User: The target is a response regulator transcription factor from unclassified Roseateles: MTHGASPFTAREGDILDAIAHGLSCREIGAALGISESTVRKHRSNMLAKVGAHNAAGLVVVARLRGWLRQPQGPPGRSSALRA

The starting minibinder is: SPEEIAREHREFLRRLDQALERVLLEGGRLPRESQERLQALLDEIERALDESGRREERLARMPGGEERIEREYRRSTRIVERILDRIEAIFRAA

Backbone model:
């Protein structure tokens, strides 16, 4: 089975990774240097793109469809995966 | 408190994602019956989250819905965590 291309832009991919790590929209905004309201707009668009309704649903879809890569670097869950 | 809720949310998403990764990376090594049970449990998770999301959307249109949305989130989280318990038990028995 080929992994489908992600429907998310590069910015949306950054936000997706952060959501999967459990960051709030406020924390994501701080990490990416954008406003919390901008993050909320991105999240809303991302949810609509895939038919998900909340962060957990988005994480399920993204993980199962291969849109989340293995964690890399500081914001990742690298310690959990390598332990 | 808001910090407590944020911590619980982070822990829940970490646990959910860890379980999904394990199914994807290790599930194929299990007996066929166990693989079928894992797929059914993943379907249950998706249905539970979809149903909860629809309820949250309806509550968002109601006066005072914010507190009810938090209650719905906690209820759905508990349901998903029980499903994760079953996924983890399958791997423990293997």
């Amino acid at each position: 089975m080929t992994h489908g291309a992600s429907p998310f832009t590069a910015r949306e991919g950054d936000i997706l990774d952060a959501i999967a790590h459990g960051l709030s929209c406020r924390e994501i905004g701080a990490a990416l240097g954008i406003s919390e309201s901008t993050v909320r707009k991105h999240r809303s668009n991302m949810l609509a793109k895939v038919g998900a309704h909340n962060a957990a649903g988005l994480v399920v879809v993204a993980r199962l469809r291969g849109w989340l890569r293995q964690p890399q670097g500081p914001p990742g869950r690298s310690s959990a995966l390598r332990a | 408190s808001p910090e407590e809720i944020a911590r619980e949310h982070r822990e829940f998403l970490r646990r959910l994602d860890q379980a999904l990764e394990r199914v994807l990376l290790e599930g194929g090594r299990l007996p066929r019956e166990s693989q079928e049970r894992l797929q059914a449990l993943l379907d249950e998770i998706e249905r539970a989250l979809d149903e909860s999301g629809r309820r949250e959307e309806r509550l968002a249109r109601m006066p005072g819905g914010e507190e009810r949305i938090e209650r719905e989130y906690r209820r759905s989280t508990r349901i998903v965590e029980r499903i994760l318990d079953r996924i983890e038990a399958i791997f423990r028995a293997a």

All structures and outcomes here are computed predictions, with no experimental confirmation.

What consequence does changing binder Leu49 to Lys have for binding?

Reply: Predicted binding becomes much weaker. Leu49, in the binder's second helix, rests against target Ala56 and Gly57, and with lysine there is no reliable bound arrangement. That small, uncharged patch probably offers nothing to compensate for burying a charge.

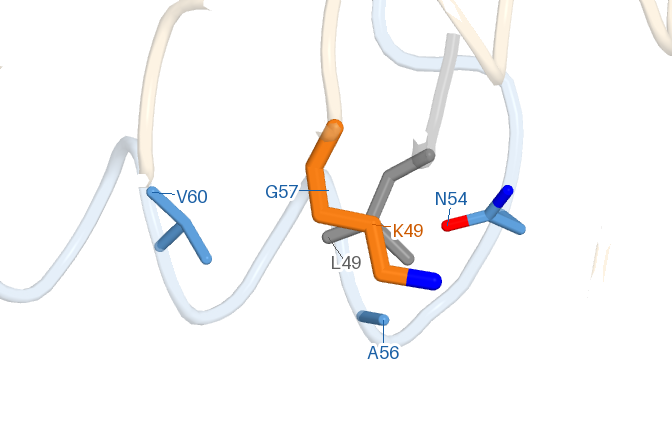
Binder Leu49 to Lys near target Asn54, Ala56, Gly57 and Val60, with the old side chain gray, the new one orange and target residues blue. Each close-up shows one of several predicted models, with close polar atoms joined by dashes; some don't hold up in repeat predictions, and the text doesn't count them.

User: Is binding enhanced by changing binder Asp50 to Tyr?

Reply: No, it is predicted to diminish. Asp50, in the second helix, hydrogen-bonds to target His53, whereas tyrosine only lies against it. The ring contact seems a poor exchange for the polar one.

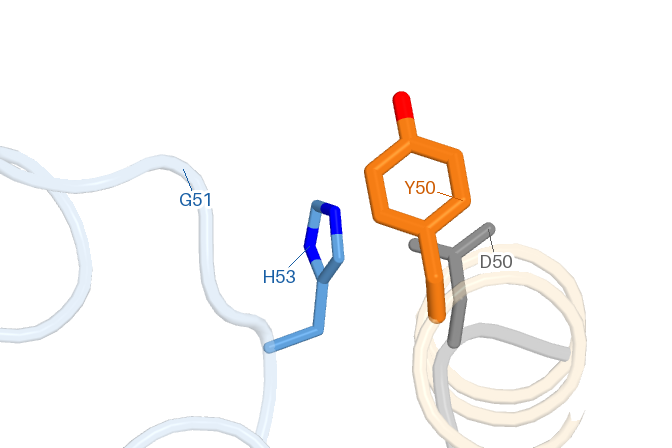
Binder Asp50 to Tyr beside target Gly51 and His53.

User: What is the expected effect of binder Leu24 to Ala together with Leu49 to Met?

Reply: They are expected to diminish binding greatly. Leu24, in the first helix, contacts target Arg63 and Leu64, while Leu49 covers target Ala56 and Gly57. The variant cannot be placed with confidence. Alanine removes nonpolar bulk and methionine is more flexible than leucine, but this trial cannot apportion the loss.

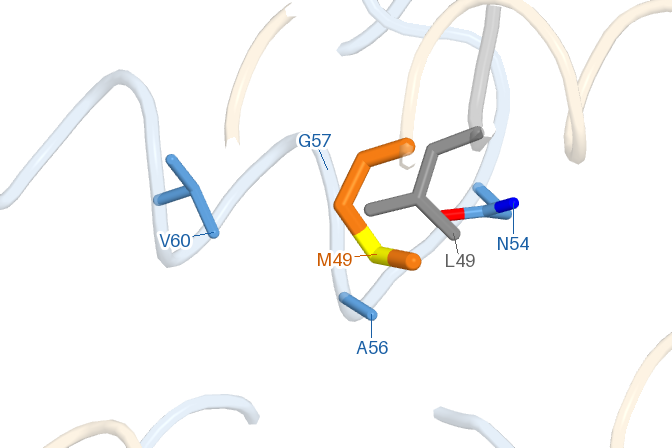
Binder Leu49 to Met near target Asn54, Ala56, Gly57 and Val60.

User: What happens if we go with binder Arg10 to Glu and Gln18 to Ile?

Reply: Predicted binding gets weaker. In the first helix, Arg10 touches target Gly22 and forms a salt bridge with target Glu27. Glutamate adds contact with target Leu23 and Ser24, including a hydrogen bond to the latter's backbone, but puts a negative charge near Glu27. Binder position 18 goes from grazing target Ala80 to contacting target Gln72. Charge repulsion is a plausible cause, though neither replacement is tested alone.

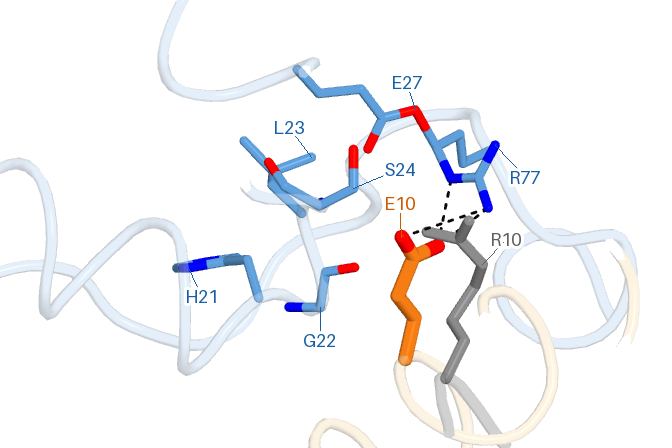
Binder Arg10 to Glu near target Gly22, Leu23, Ser24 and Glu27.

User: Rate Phe12 to Ile as a modification to the binder.

Reply: Very harmful, by the prediction. Phe12, in the first helix, only brushes target Ala56, yet the isoleucine variant has no dependable docking position. Target contacts do not explain so large a loss.

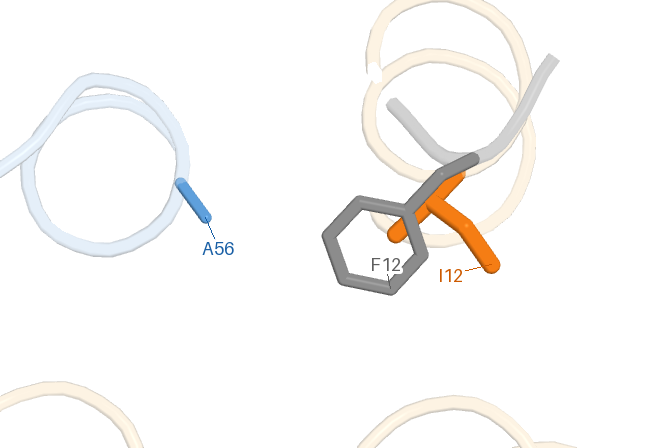
Binder Phe12 to Ile, laid onto the earlier design's pose, near target Ala56.

User: What consequence do binder Asp17 to Tyr and Glu21 to Arg have together?

Reply: Modelled binding becomes much weaker. Both first-helix acids form salt bridges with target Arg63, and Asp17 also touches target Val59. No convincing complex emerges after the replacements. Removing both negative charges while adding a bulky ring and a positive charge probably suits that arginine poorly, but the separate effects are unknown.

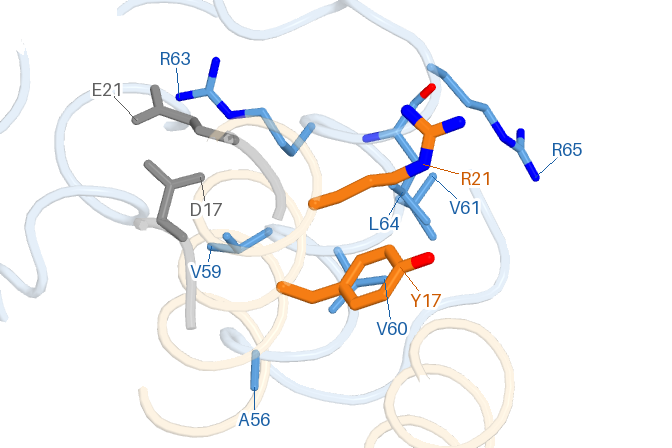
Binder Asp17 to Tyr and Glu21 to Arg, laid onto the earlier design's pose, near target Val59, Val60, Arg63 and Leu64.

User: Is binding enhanced by binder Asp17 to Thr alone?

Reply: No, it is predicted to diminish sharply. Aspartate reaches target Val59 and Arg63, while threonine leaves the binder's placement uncertain. Threonine branches close to the backbone, which helices tend to disfavor, and its short hydroxyl arm may not reach Arg63.

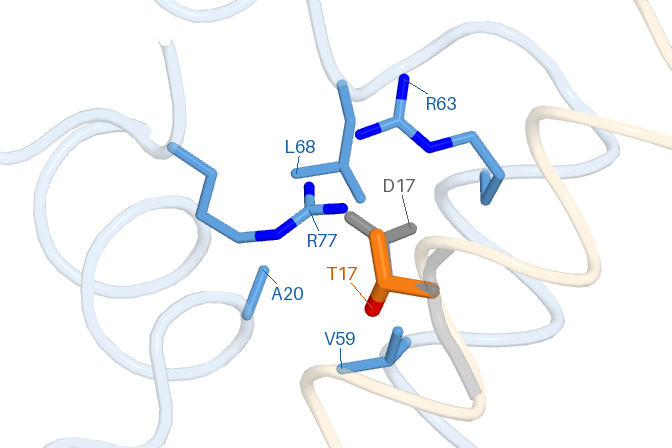
Binder Asp17 to Thr, laid onto the earlier design's pose, near target Ala20, Val59 and Arg63.

User: What is the expected effect of binder Glu56 to Tyr?

Reply: It is expected to diminish binding greatly. This second-helix glutamate hardly meets target Asn54, yet tyrosine yields no trustworthy complex. The contacts leave this result unexplained.

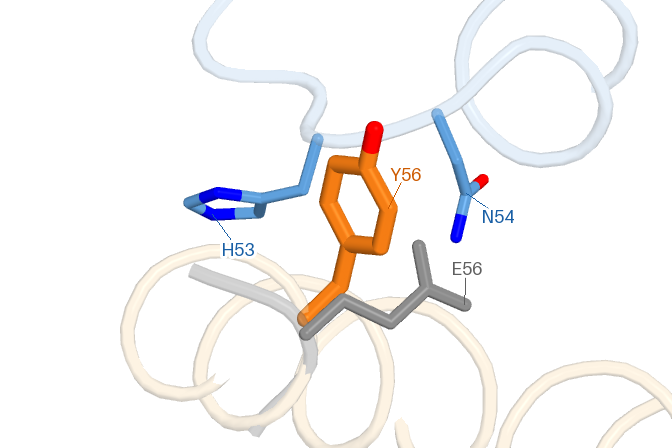
Binder Glu56 to Tyr, laid onto the earlier design's pose, near target His53 and Asn54.

User: What happens if we go with binder Glu57 to Ala?

Reply: Computed binding gets weaker. Glu57, in the second helix, lies against target His53 and hydrogen-bonds to it. Alanine makes no lasting contact, and binder Leu49 also loses touch with target Gly57, suggesting that the glutamate helps seat this helix. The starting design remains the best design so far.

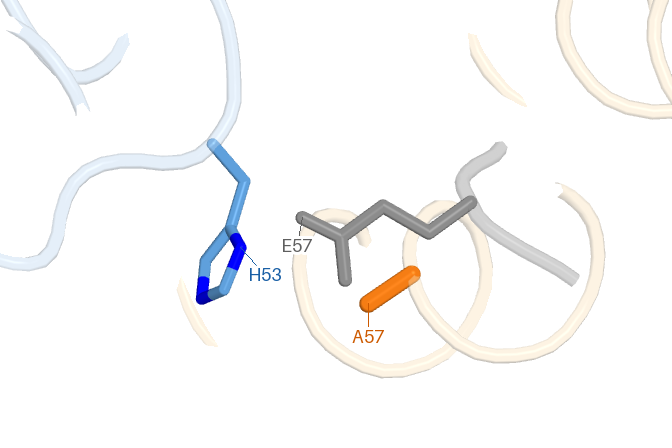
Binder Glu57 to Ala beside target His53.

User: Rate Leu13 to Tyr as a modification to the binder.

Reply: Strongly beneficial, by the prediction. Leu13, in the first helix, contacts target Gly22 and Ala56. Tyrosine keeps both, adds target Ile19, Ala20, Ala55 and Val59, and hydrogen-bonds to the Ala56 backbone. Small target side chains probably leave room for the ring and expose backbone for its hydroxyl.

Binder His9 also gains a hydrogen bond to the backbone of target Gly22. The improvement comes although binder Leu16 loses contact with target Ala56, binder Asp17 leaves target Val59, and binder Asp50 loses its hydrogen bond to target His53. Tyr13 is carried forward.

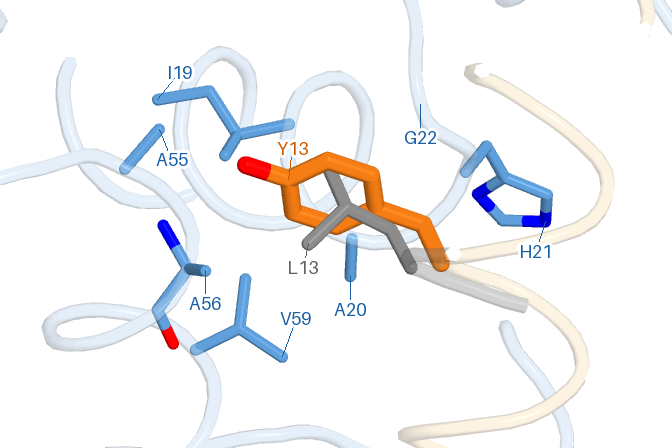
Binder Leu13 to Tyr among target Ile19, Ala20, Gly22, Ala55, Ala56 and Val59.

User: What consequence does binder Phe12 to Leu have in that design?

Reply: Predicted binding becomes much weaker. Phenylalanine again only skims target Ala56, and the leucine variant cannot be docked reliably. Since isoleucine also fares badly, the ring may support the binder's own fold, though the target contacts cannot show this.

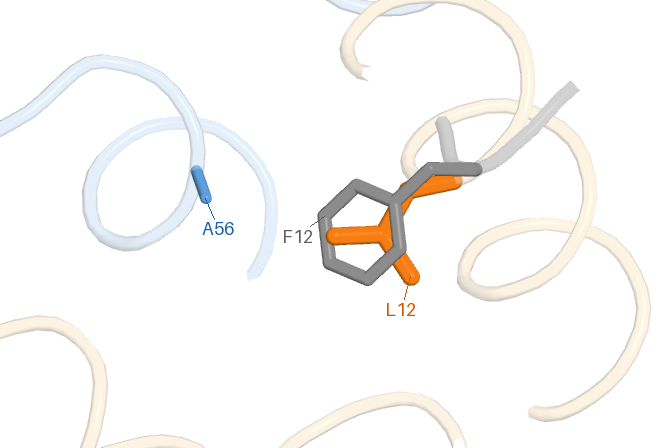
Binder Phe12 to Leu, laid onto the earlier design's pose, near target Ala56.

User: Is binding enhanced by changing binder Asp17 to Asn?

Reply: Yes, predicted binding is enhanced. The salt bridge to target Arg63 becomes a hydrogen bond, and asparagine adds another to the backbone of target Ala20, while binder Tyr13 loses contact with target Ile19. Asparagine is close to aspartate in shape but can donate hydrogen bonds as well as accept them. Geometry may therefore matter more than charge here, which would also fit the threonine result, although that trial lacks Tyr13. Asn17 joins the best design so far.

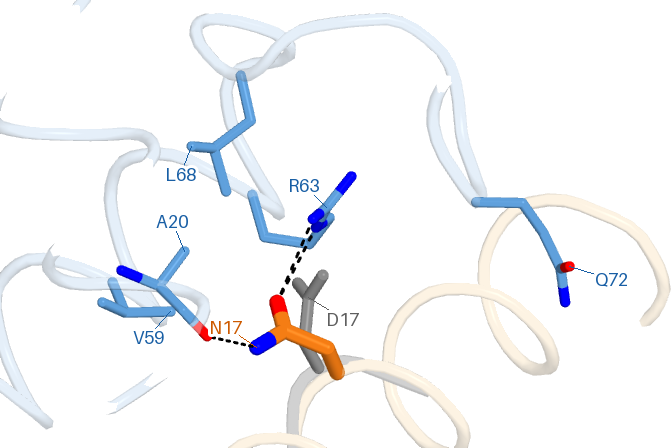
Binder Asp17 to Asn near target Ala20, Val59 and Arg63.

User: What is the expected effect of binder Gly53 to Gln with Arg54 to Val?

Reply: They are expected to diminish binding greatly. In the second helix, Gly53 grazes target His53 and Asn54, and Arg54 rests on that histidine and hydrogen-bonds to it. Glutamine settles against Asn54, but valine makes no persistent contact. Binder Glu57 also loses its hold on His53, and binder Leu49 leaves target Gly57. Losing the network around His53 probably matters, though either replacement could be responsible.

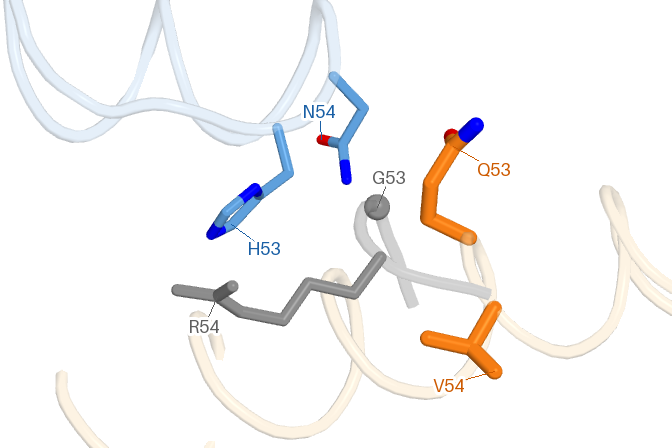
Binder Gly53 to Gln and Arg54 to Val beside target His53 and Asn54.

User: What happens if we go with binder Leu42 to Phe?

Reply: Modelled binding gets much weaker. Leu42, in the second helix, lightly touches target Leu64, whereas phenylalanine finds no stable target contact. Binder Leu24 loses contact with Leu64 as binder Leu20 gains it, so the larger ring may disturb how the helices fit around that residue.

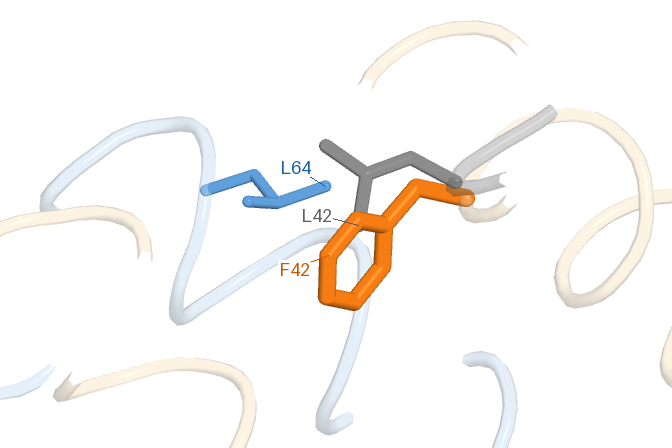
Binder Leu42 to Phe near target Leu64.

User: Rate Leu20 to Phe as a modification to the binder.

Reply: Harmful, by the prediction. Leu20, in the first helix, sits against target Val60 and Arg63. Phenylalanine keeps both and adds target Leu64, and binder Tyr13 regains target Ile19. However, hydrogen bonds disappear between the binder's Leu49 backbone and target Asn54, and between binder Arg54 and target His53. The extra bulk may shift the second helix, costing more than it gains.

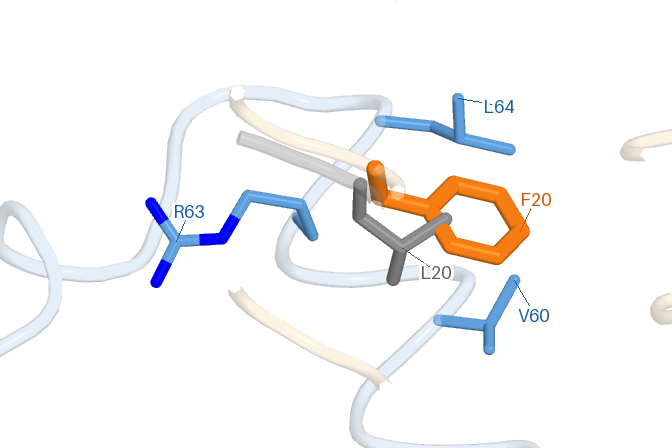
Binder Leu20 to Phe near target Val60, Arg63 and Leu64.

User: What consequence do binder His9 to Arg and Leu42 to Val have together?

Reply: Predicted binding becomes stronger. In the first helix, arginine keeps histidine's contact with target Gly22 and the hydrogen bond to its backbone, then adds contact with target Ser24 and a salt bridge to target Glu27. Valine sits against target Leu64, which leucine only brushes. Both the added charge pairing and the more compact side chain could help, and this trial does not separate them. Both replacements are kept.

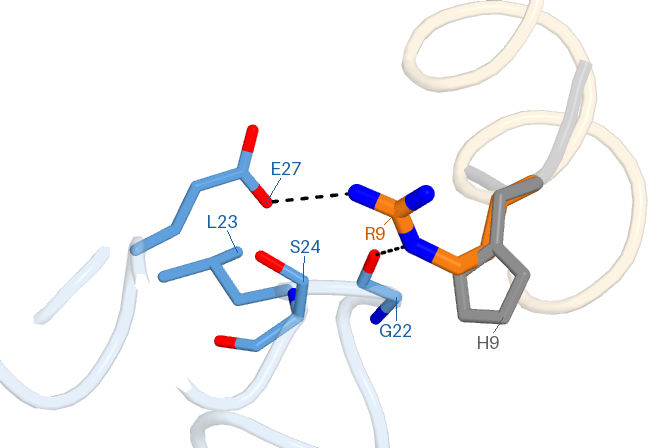
Binder His9 to Arg near target Gly22, Leu23, Ser24 and Glu27.

User: Which design is best overall?

Reply: The binder combining His9 to Arg, Leu13 to Tyr, Asp17 to Asn and Leu42 to Val is predicted to bind far better than the start, with a confidently modelled interface. Its sequence is: SPEEIARERREFYRRLNQALERVLLEGGRLPRESQERLQALVDEIERALDESGRREERLARMPGGEERIEREYRRSTRIVERILDRIEAIFRAA

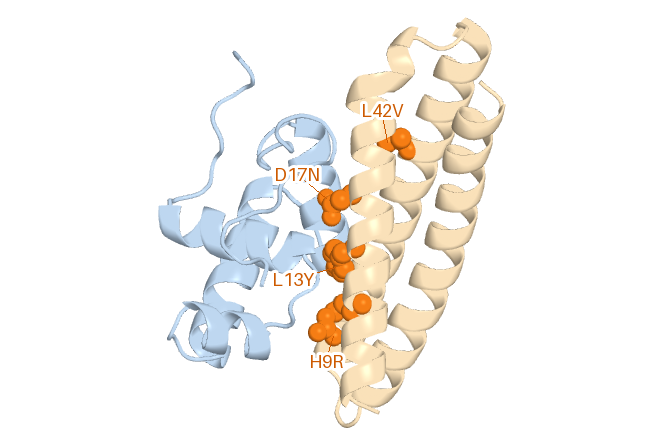
The whole final complex, with the target pale blue, the binder pale orange and side chains that differ from the start as orange spheres.

User: What does this target want from a binder?

Reply: On the binder's first helix, the predictions favor tyrosine at position 13, fitting among target Ala20, Gly22, Ala55, Ala56 and Val59, and asparagine at 17, linking the target's Ala20 backbone and Arg63. The best design also offers arginines at 9 and 10 to target Glu27 and glutamate at 21 to target Arg63, though those positions are tested only in paired replacements.

Moderately sized nonpolar side chains, binder Leu16, Leu20, Leu24, Val42 and Leu49, cover the target helix from Ala56 to Leu64. Long polar ones, binder Arg54 and Glu57, hold target His53.

The predictions favor keeping binder Phe12 and Glu56 despite their slight contacts. They disfavor aromatic rings at binder positions 20, 42, 50 and 56, lysine at 49, threonine at 17 and shortened side chains facing target His53, and probably also like charges beside target Glu27 or Arg63.